Substitutions in a nanobody against bovine Mth938 domain-containing protein

The surface of the Mth938 domain-containing protein from Bos taurus poses a mixed chemical problem: bulky tryptophans lie among acidic, basic and small polar side chains. A binder must cover nonpolar surface while compensating any polar group it removes from water.

Target sequence: MSSPEIASLSWGQMKVQGSTKIYKDCKVWPGGSRDWDWRETGTEHSPGVQPADVEEVVEKGVQILVIGRGMSEALKVPPSTVEYLKKKGIDVRVLQTEQAVKEYNALATQGIRVGGVFHSTC

Starting nanobody: QWQLVESGGGLVQAGGSLRLSCTASGFTLDDYIIGWYRQTAGNEREWVAFINYNGYAGYADSVKGRFTISRDNAKNTVYLQMNSLKPEDTAVYYCAADHEDDPLELHWGQGTPVTVSS

A model of the two together, with the target as the first chain:
């Protein structure tokens, strides 16, 4: 299964190729996407993205995981999450969400198994 | 009860200006990010602008240079100043807030209609 492209991004709204849903926050992996519901893990902007938030994407089998940390970069990504990904052998890219989407789509177009978690507000 | 209420819409001639207001009740905007959207009949809502709690703002390409978003926390209000209006700007304008307690959806106001006549 190939990584779906992110079809559009604007503040508070994301569309992913192959999905009819408009996401506020989303997880994307080779072959799929779904809502990134922070209530499932108890995530907040600080201390930020937890290993549990990315675990589902990791388990789908990815070479690179892109984290979009918000349009204003308000979502933190603590060292523990980066180390979790490194221990799994996954290259992590932490970027402002517009930049993250561009990087993600470039990788997906190259045929790389790229996944991501994206925060489309702050 | 949390509410966002838009106001300031109306009829204006092309080239004119309007200022829309988005006022919060039941909560303070100090810690919230507010976006403006617009919608024409039969189409999806189109993002227009956002402003974060420290005043950083972003704009859709279609409105850059013509629209300015600002916030006045003392009045619990976000403004959208719309200048050099075009008939293509005709829409119902909505404000929306990003609220941590509902991570799946933005919280929307009721909308305020704007008509730009040629």
């Amino acid at each position: 299964m190939s990584s779906p492209e992110i079809a559009s991004l604007s503040w508070g709204q994301m569309k992913v190729q192959g999905s009819t849903k408009i996401y506020k926050d989303c997880k994307v992996w080779p072959g799929g996407s779904r809502d990134w519901d922070w209530r499932e893990t108890g995530t907040e902007h600080s201390p930020g993205v937890q290993p549990a938030d990315v675990e589902e994407v990791v388990e789908k089998g990815v070479q690179i995981l892109v984290i979009g940390r918000g349009m204003s970069e308000a979502l933190k990504v603590p060292p523990s999450t980066v180390e979790y990904l490194k221990k799994k052998g996954i290259d992590v890219r932490v970027l402002q969400t517009e930049q993250a989407v561009k990087e993600y789509n470039a990788l997906a177009t190259q045929g790389i198994r790229v996944g991501g978690v994206f925060h489309s507000t702050c | 009860q949390w509410q966002l209420v838009e106001s300031g819409g109306g009829l204006v001639q092309a080239g004119g200006s309007l200022r829309l207001s988005c006022t919060a009740s039941g909560f303070t905007l100090d810690d919230y990010i507010i976006g403006w959207y617009r919608q024409t009949a039969g189409n999806e809502r189109e993002w227009v602008a956002f402003i974060n709690y420290n005043g950083y703002a972003g704009y859709a390409d279609s409105v850059k240079g013509r629209f300015t978003i600002s916030r006045d926390n003392a009045k619990n209000t976000v403004y959208l100043q719309m200048n050099s209006l075009k008939p293509e700007d005709t829409a119902v304008y909505y404000c929306a807030a990003d609220h941590e307690d509902d991570p799946l959806e933005l919280h929307w106001g009721q909308g305020t209609p704007v008509t730009v006549s040629s």

Every structure and binding outcome here is computed rather than measured. Residues are numbered sequentially along each chain, without an antibody numbering scheme. Each step alters the baseline, the best binder so far, beginning with a design that has no reliable pose on the target.

1. With Asp98Tyr and Leu104Arg in the binder's CDR3 loop, predicted binding appears diminished. The pair removes a negative charge and adds a positive one, but neither design docks reliably, so contacts cannot explain the loss.

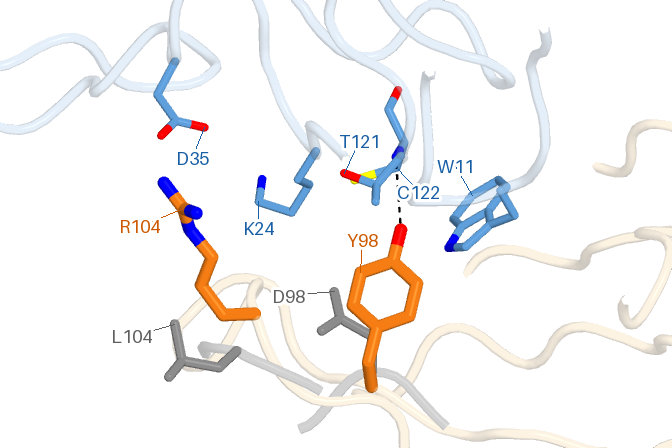
Asp98Tyr and Leu104Arg near target Trp11, Lys24 and Asp35, with the old binder overlaid on the new pose, old side chains gray, new ones orange and target residues blue. The close-ups each come from a single predicted structure, whose polar contacts are dashed; a bond that most other predictions lack is treated as absent in the text.

2. Ile33Asp in CDR1 and Leu106Lys in CDR3 yield a binder expected to grip less firmly than the baseline. Both exchange a hydrophobic side chain for a charged one. The pose stays uncertain, and their effects cannot be separated.

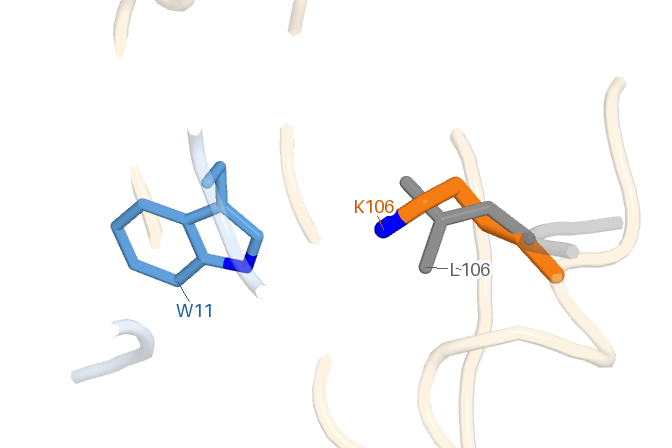
Leu106Lys near target Trp11, with the old binder overlaid on the new pose.

3. If His99Glu and Pro103Trp are made in CDR3, the binder is predicted to bind worse. Adding an acid and replacing rigid proline with a broad aromatic ring produces no dependable interface.

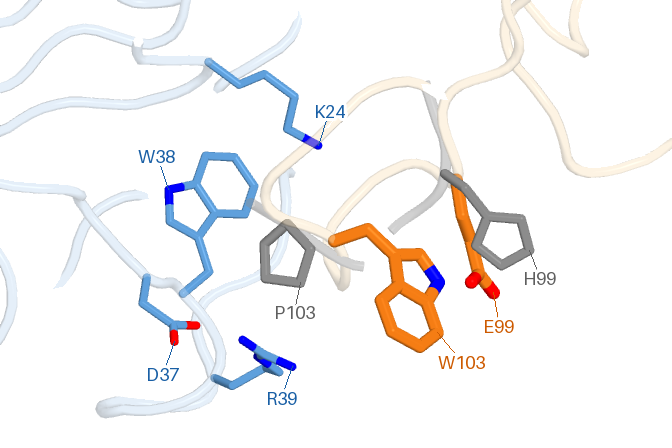
His99Glu and Pro103Trp with target Lys24, Asp37, Trp38 and Arg39.

4. For Leu106Met, the computed consequence for complex formation is a loss. Methionine is also hydrophobic, but unbranched and more flexible. Without a settled pose, the cause remains open.

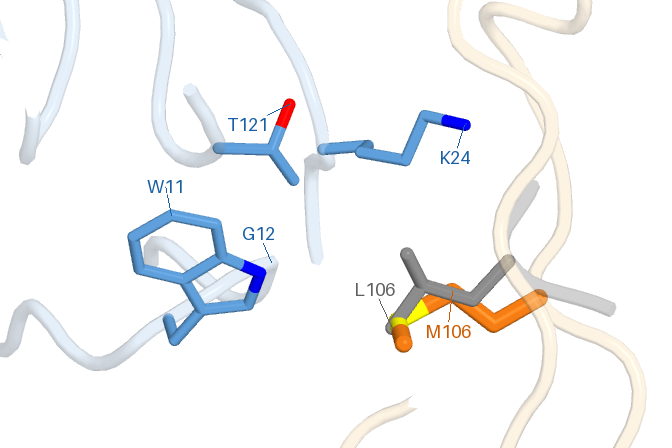
Leu106Met with target Trp11, Gly12, Lys24 and Thr121.

5. According to the prediction, Pro103Lys and Leu104Arg make the binder worse at holding the target. CDR3 gains adjacent positive charges, and its placement remains unresolved.

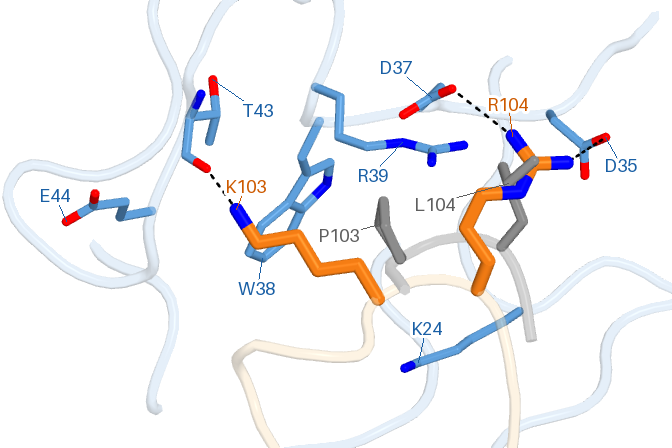
Pro103Lys and Leu104Arg with target Asp35, Asp37, Arg39 and Glu44.

6. In the presence of Pro103Gly and Leu104Lys, modelled binding is probably diminished. This more flexible, more positive loop again offers no trustworthy contacts. The starting design is still the baseline.

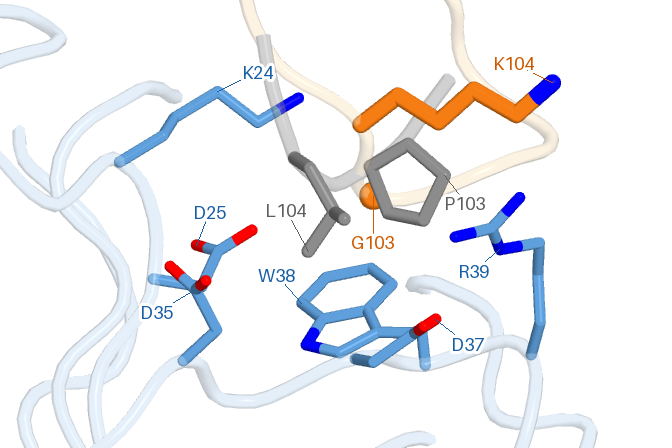
Pro103Gly and Leu104Lys with target Lys24, Asp25, Asp35 and Asp37.

7. Leu29Ile and Ile33Glu, both in CDR1, yield a binder predicted to grip far more firmly. A defined pose emerges: binder Glu33 lies against target Trp11 and Cys122, hydrogen bonding to the tryptophan and the cysteine's backbone. Binder Ile29 makes no consistent contact. The carboxylate plausibly supplies polar anchoring that isoleucine cannot, although position 29 could contribute by shaping the loop. Both substitutions enter the baseline.

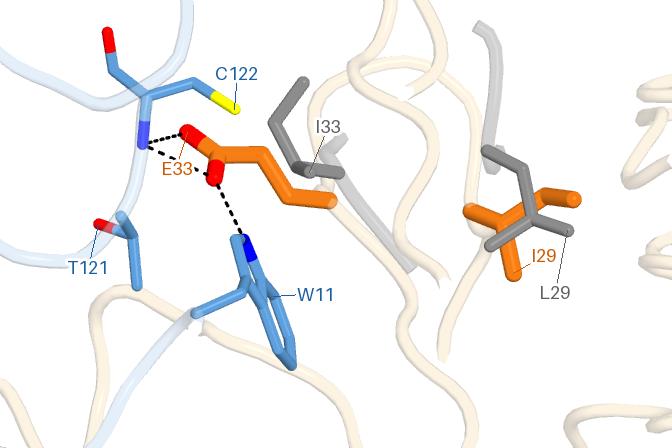
Leu29Ile and Ile33Glu with target Trp11, Thr121 and Cys122.

8. If Glu33Asp and Asp98Asn are made, the binder is expected to bind worse. The shorter Asp33 keeps its packing and its bond to the target Cys122 backbone, but loses the hydrogen bond to Trp11. Neutral Asn98 still bonds to target Thr121, but leaves Trp11 and trades a salt bridge with Lys24 for a hydrogen bond. Either substitution could be responsible, and neither is kept.

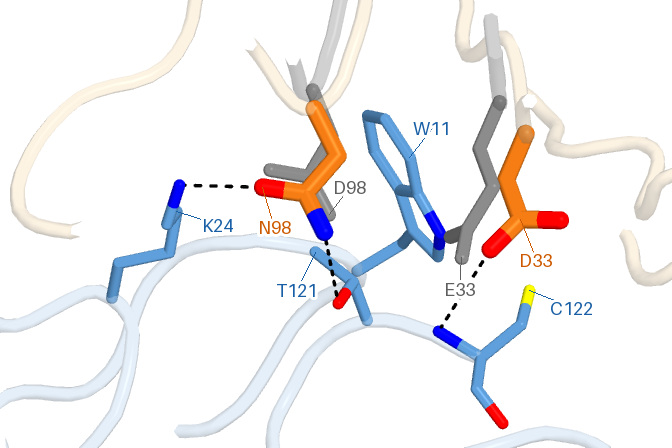
Glu33Asp and Asp98Asn with target Trp11, Lys24, Thr121 and Cys122.

9. For Tyr56Leu in CDR2, the predicted effect on complex formation is essentially nil. Leucine rests against target Ser72 as tyrosine does, suggesting that this contact needs no aromatic ring. Binder Asp98 loses its packing against target Trp11, and binder Asp102 its backbone bond to Lys24, without evident cost. The baseline keeps Tyr56.

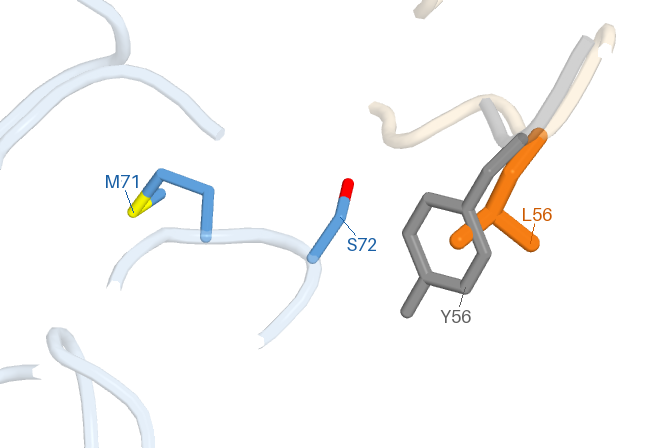
Tyr56Leu with target Met71 and Ser72.

10. According to the prediction, Pro103Gln and Glu105Ile in CDR3 leave the binder about as good at holding the target. Gln103 preserves proline's contacts and adds a hydrogen bond to target Arg39, while either residue at 105 only grazes Lys24. Binder Glu100 gains a bond to target His45, but binder Asp101 approaches the similarly charged target Glu44, and binder Asp102 loses its backbone bond to Lys24. These shifts may cancel. The baseline stands.

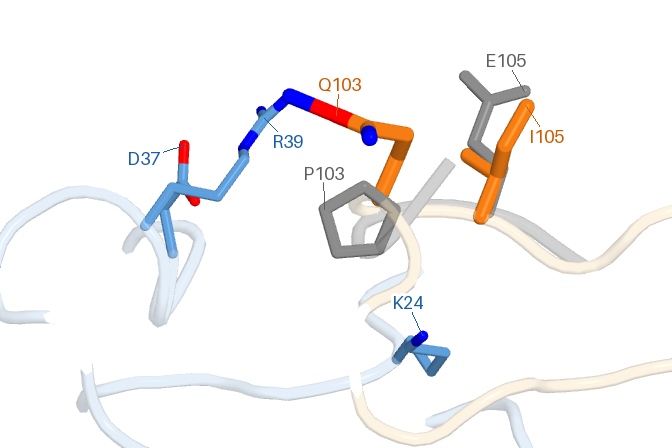
Pro103Gln and Glu105Ile with target Lys24, Asp37 and Arg39.

11. With Gly35Leu in CDR1 and Leu106Trp in CDR3, computed binding appears greatly diminished. In the baseline, Gly35 brushes target Trp11, and Leu106 fits against Trp11 and Gly12. Enlarging both leaves no reliable pose, perhaps through crowding around the tryptophan. The pair is dropped.

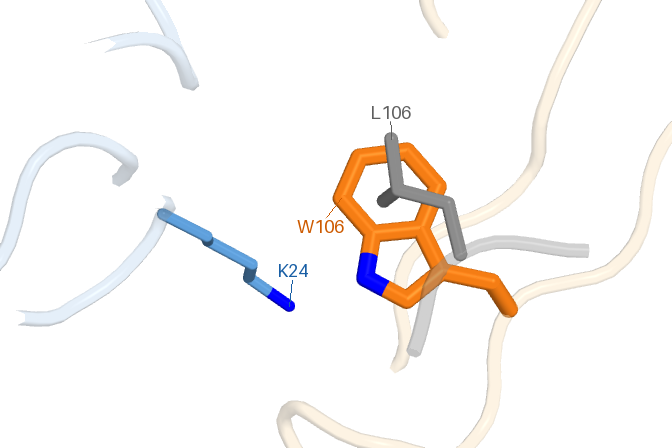
Leu106Trp near target Lys24, with the old binder overlaid on the new pose.

12. Ile34Met in CDR1 and Asn52Asp in CDR2 yield a binder modelled to grip slightly more firmly. Residue 34 only skims target Trp11, before and after. Asp52 stays against target Cys122 but lacks asparagine's hydrogen bond to Ser72. Binder Ala96 gains contact with Trp11, while binder Pro103 loses its backbone bond to Lys24. These exchanges do not clearly explain the gain. Both substitutions carry forward.

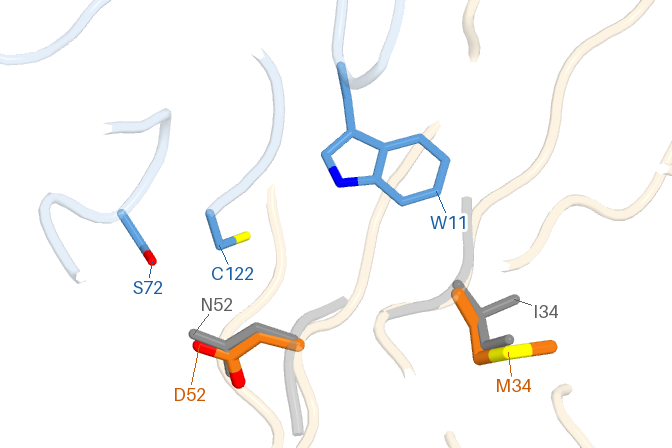
Ile34Met and Asn52Asp with target Trp11, Ser72 and Cys122.

13. If Glu33Asp is made alone, the binder is predicted to bind slightly better. Asp33 still touches target Cys122 but gives up glutamate's hydrogen bonds and its contact with Trp11. Binder Asp52 now bonds to target Ser72, so the shorter acid may let CDR2 settle more favorably. This points toward Asp98Asn as the liability in step 8, although the background differs. Asp33 joins the baseline.

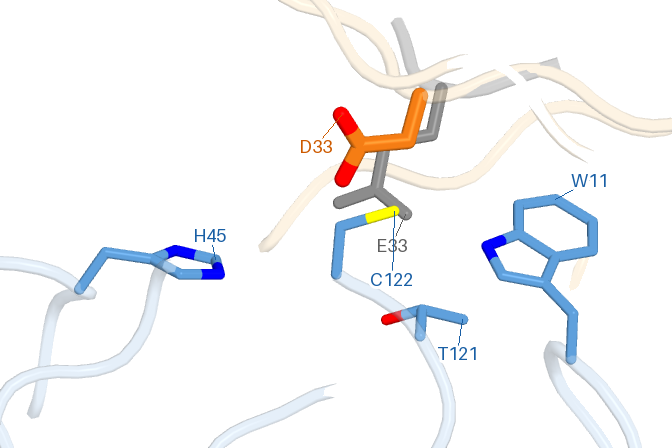
Glu33Asp with target Trp11, His45, Thr121 and Cys122.

14. For Met34Phe with Asp52Tyr, the expected consequence for complex formation is a loss. Residue 34 remains marginal to the interface. Tyr52 keeps aspartate's contacts and adds a hydrogen bond to target Trp11 and packing against Trp11 and Ser72. However, binder framework residues Tyr37 and Trp47 lose contact with target Ser10, suggesting that the added bulk shifts the binder unfavorably. The baseline is unchanged.

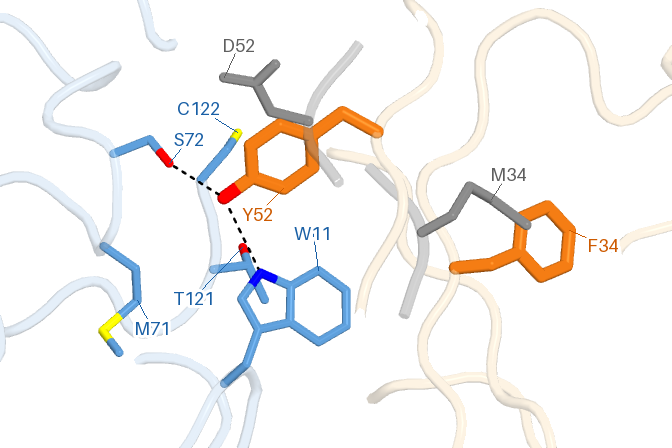
Met34Phe and Asp52Tyr with target Trp11, Ser72 and Cys122.

15. According to the prediction, Asp98Asn and Leu104Gly make the binder far worse at holding the target. Asn98 again reduces the salt bridge with target Lys24 to a hydrogen bond. Gly104 bonds to Lys24 through its backbone but forfeits leucine's packing against target Asp35 and Asp37. Lost charge pairing and a looser loop may both contribute, as may binder Asp101 nearing target Glu44. Neither substitution is retained.

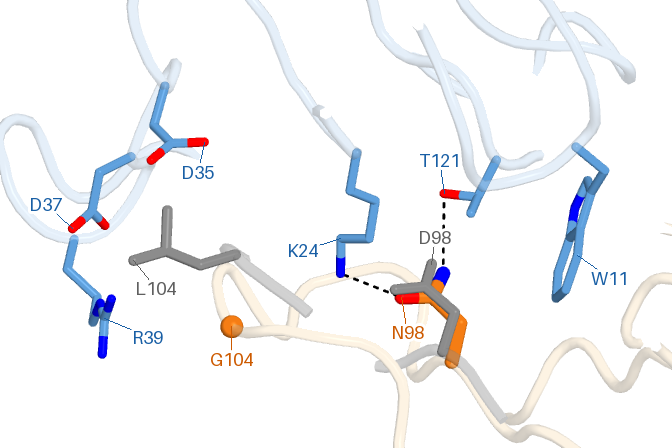
Asp98Asn and Leu104Gly with target Lys24, Asp35, Asp37 and Thr121.

16. In the presence of Ala96Phe and Leu106Asn in CDR3, predicted binding falls sharply. Baseline Ala96 only just reaches target Trp11, while Leu106 covers Trp11, Gly12 and Lys24. The variant cannot be placed reliably, possibly because phenylalanine crowds the site or asparagine replaces nonpolar packing poorly. The baseline holds.

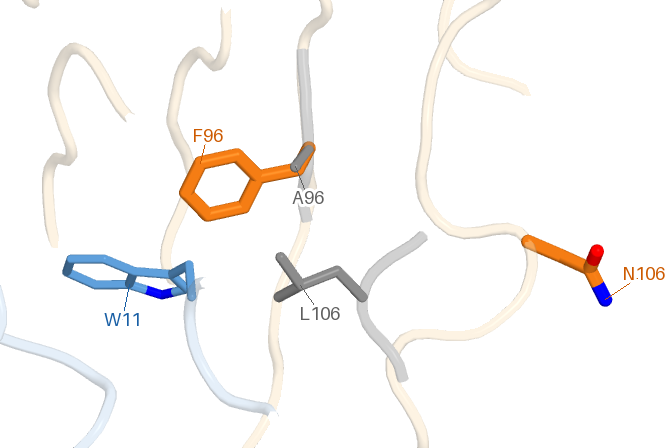
Ala96Phe and Leu106Asn near target Trp11, with the old binder overlaid on the new pose.

17. Phe50Met in CDR2 and Leu104Tyr in CDR3 yield a binder expected to grip far less firmly. Met50 keeps phenylalanine's contacts with target Trp11 and Cys122 but loses Met71. Tyr104 stays against target Asp35 and Asp37, adding a hydrogen bond to Asp37 and a backbone bond to Lys24. Binder Asp52 and Tyr56 both release target Ser72, so a poorer CDR2 fit may outweigh the new bonds. Both substitutions are discarded.

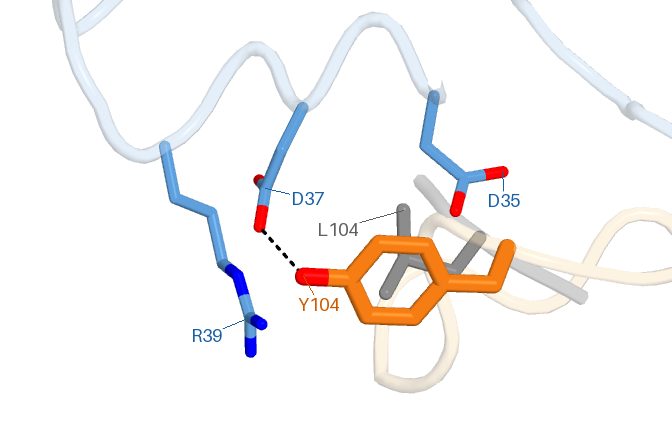
Leu104Tyr with target Asp35, Asp37 and Arg39.

The best design comes from step 13 and carries Leu29Ile, Ile33Asp, Ile34Met and Asn52Asp. Its interface is modelled with confidence, and its predicted binding is far better than at the start.

Final sequence: QWQLVESGGGLVQAGGSLRLSCTASGFTIDDYDMGWYRQTAGNEREWVAFIDYNGYAGYADSVKGRFTISRDNAKNTVYLQMNSLKPEDTAVYYCAADHEDDPLELHWGQGTPVTVSS

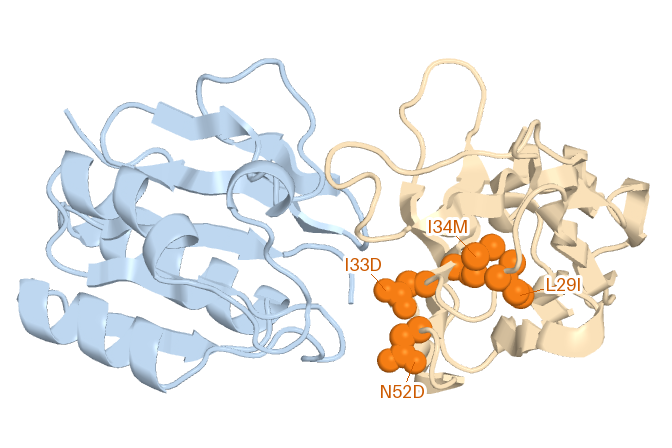
The final complex, with the target pale blue, the binder pale orange and side chains differing from the start as orange spheres.

The predictions favor a binder that surrounds target Trp11 with aromatic Tyr37, Trp47 and Phe50 and aliphatic Leu106. Charge pairs flank this core: binder Asp98 with target Lys24, and binder Glu44 with target Lys15. Near target Cys122, the favored designs carry an acid at binder position 33, introduced together with Ile29, and aspartate slightly outperforms glutamate alongside Met34 and Asp52. Binder Leu104 covers target Asp35 and Asp37, while positions 56, 103 and 105 tolerate some change.

The predictions argue against neutralizing binder Asp98, replacing Phe50, Leu104 or Leu106, and adding bulk at 35, 52 or 96, although most of this evidence comes from paired substitutions. They favor preserving the overall fit around target Trp11 over adding hydrogen bonds at the expense of neighboring contacts.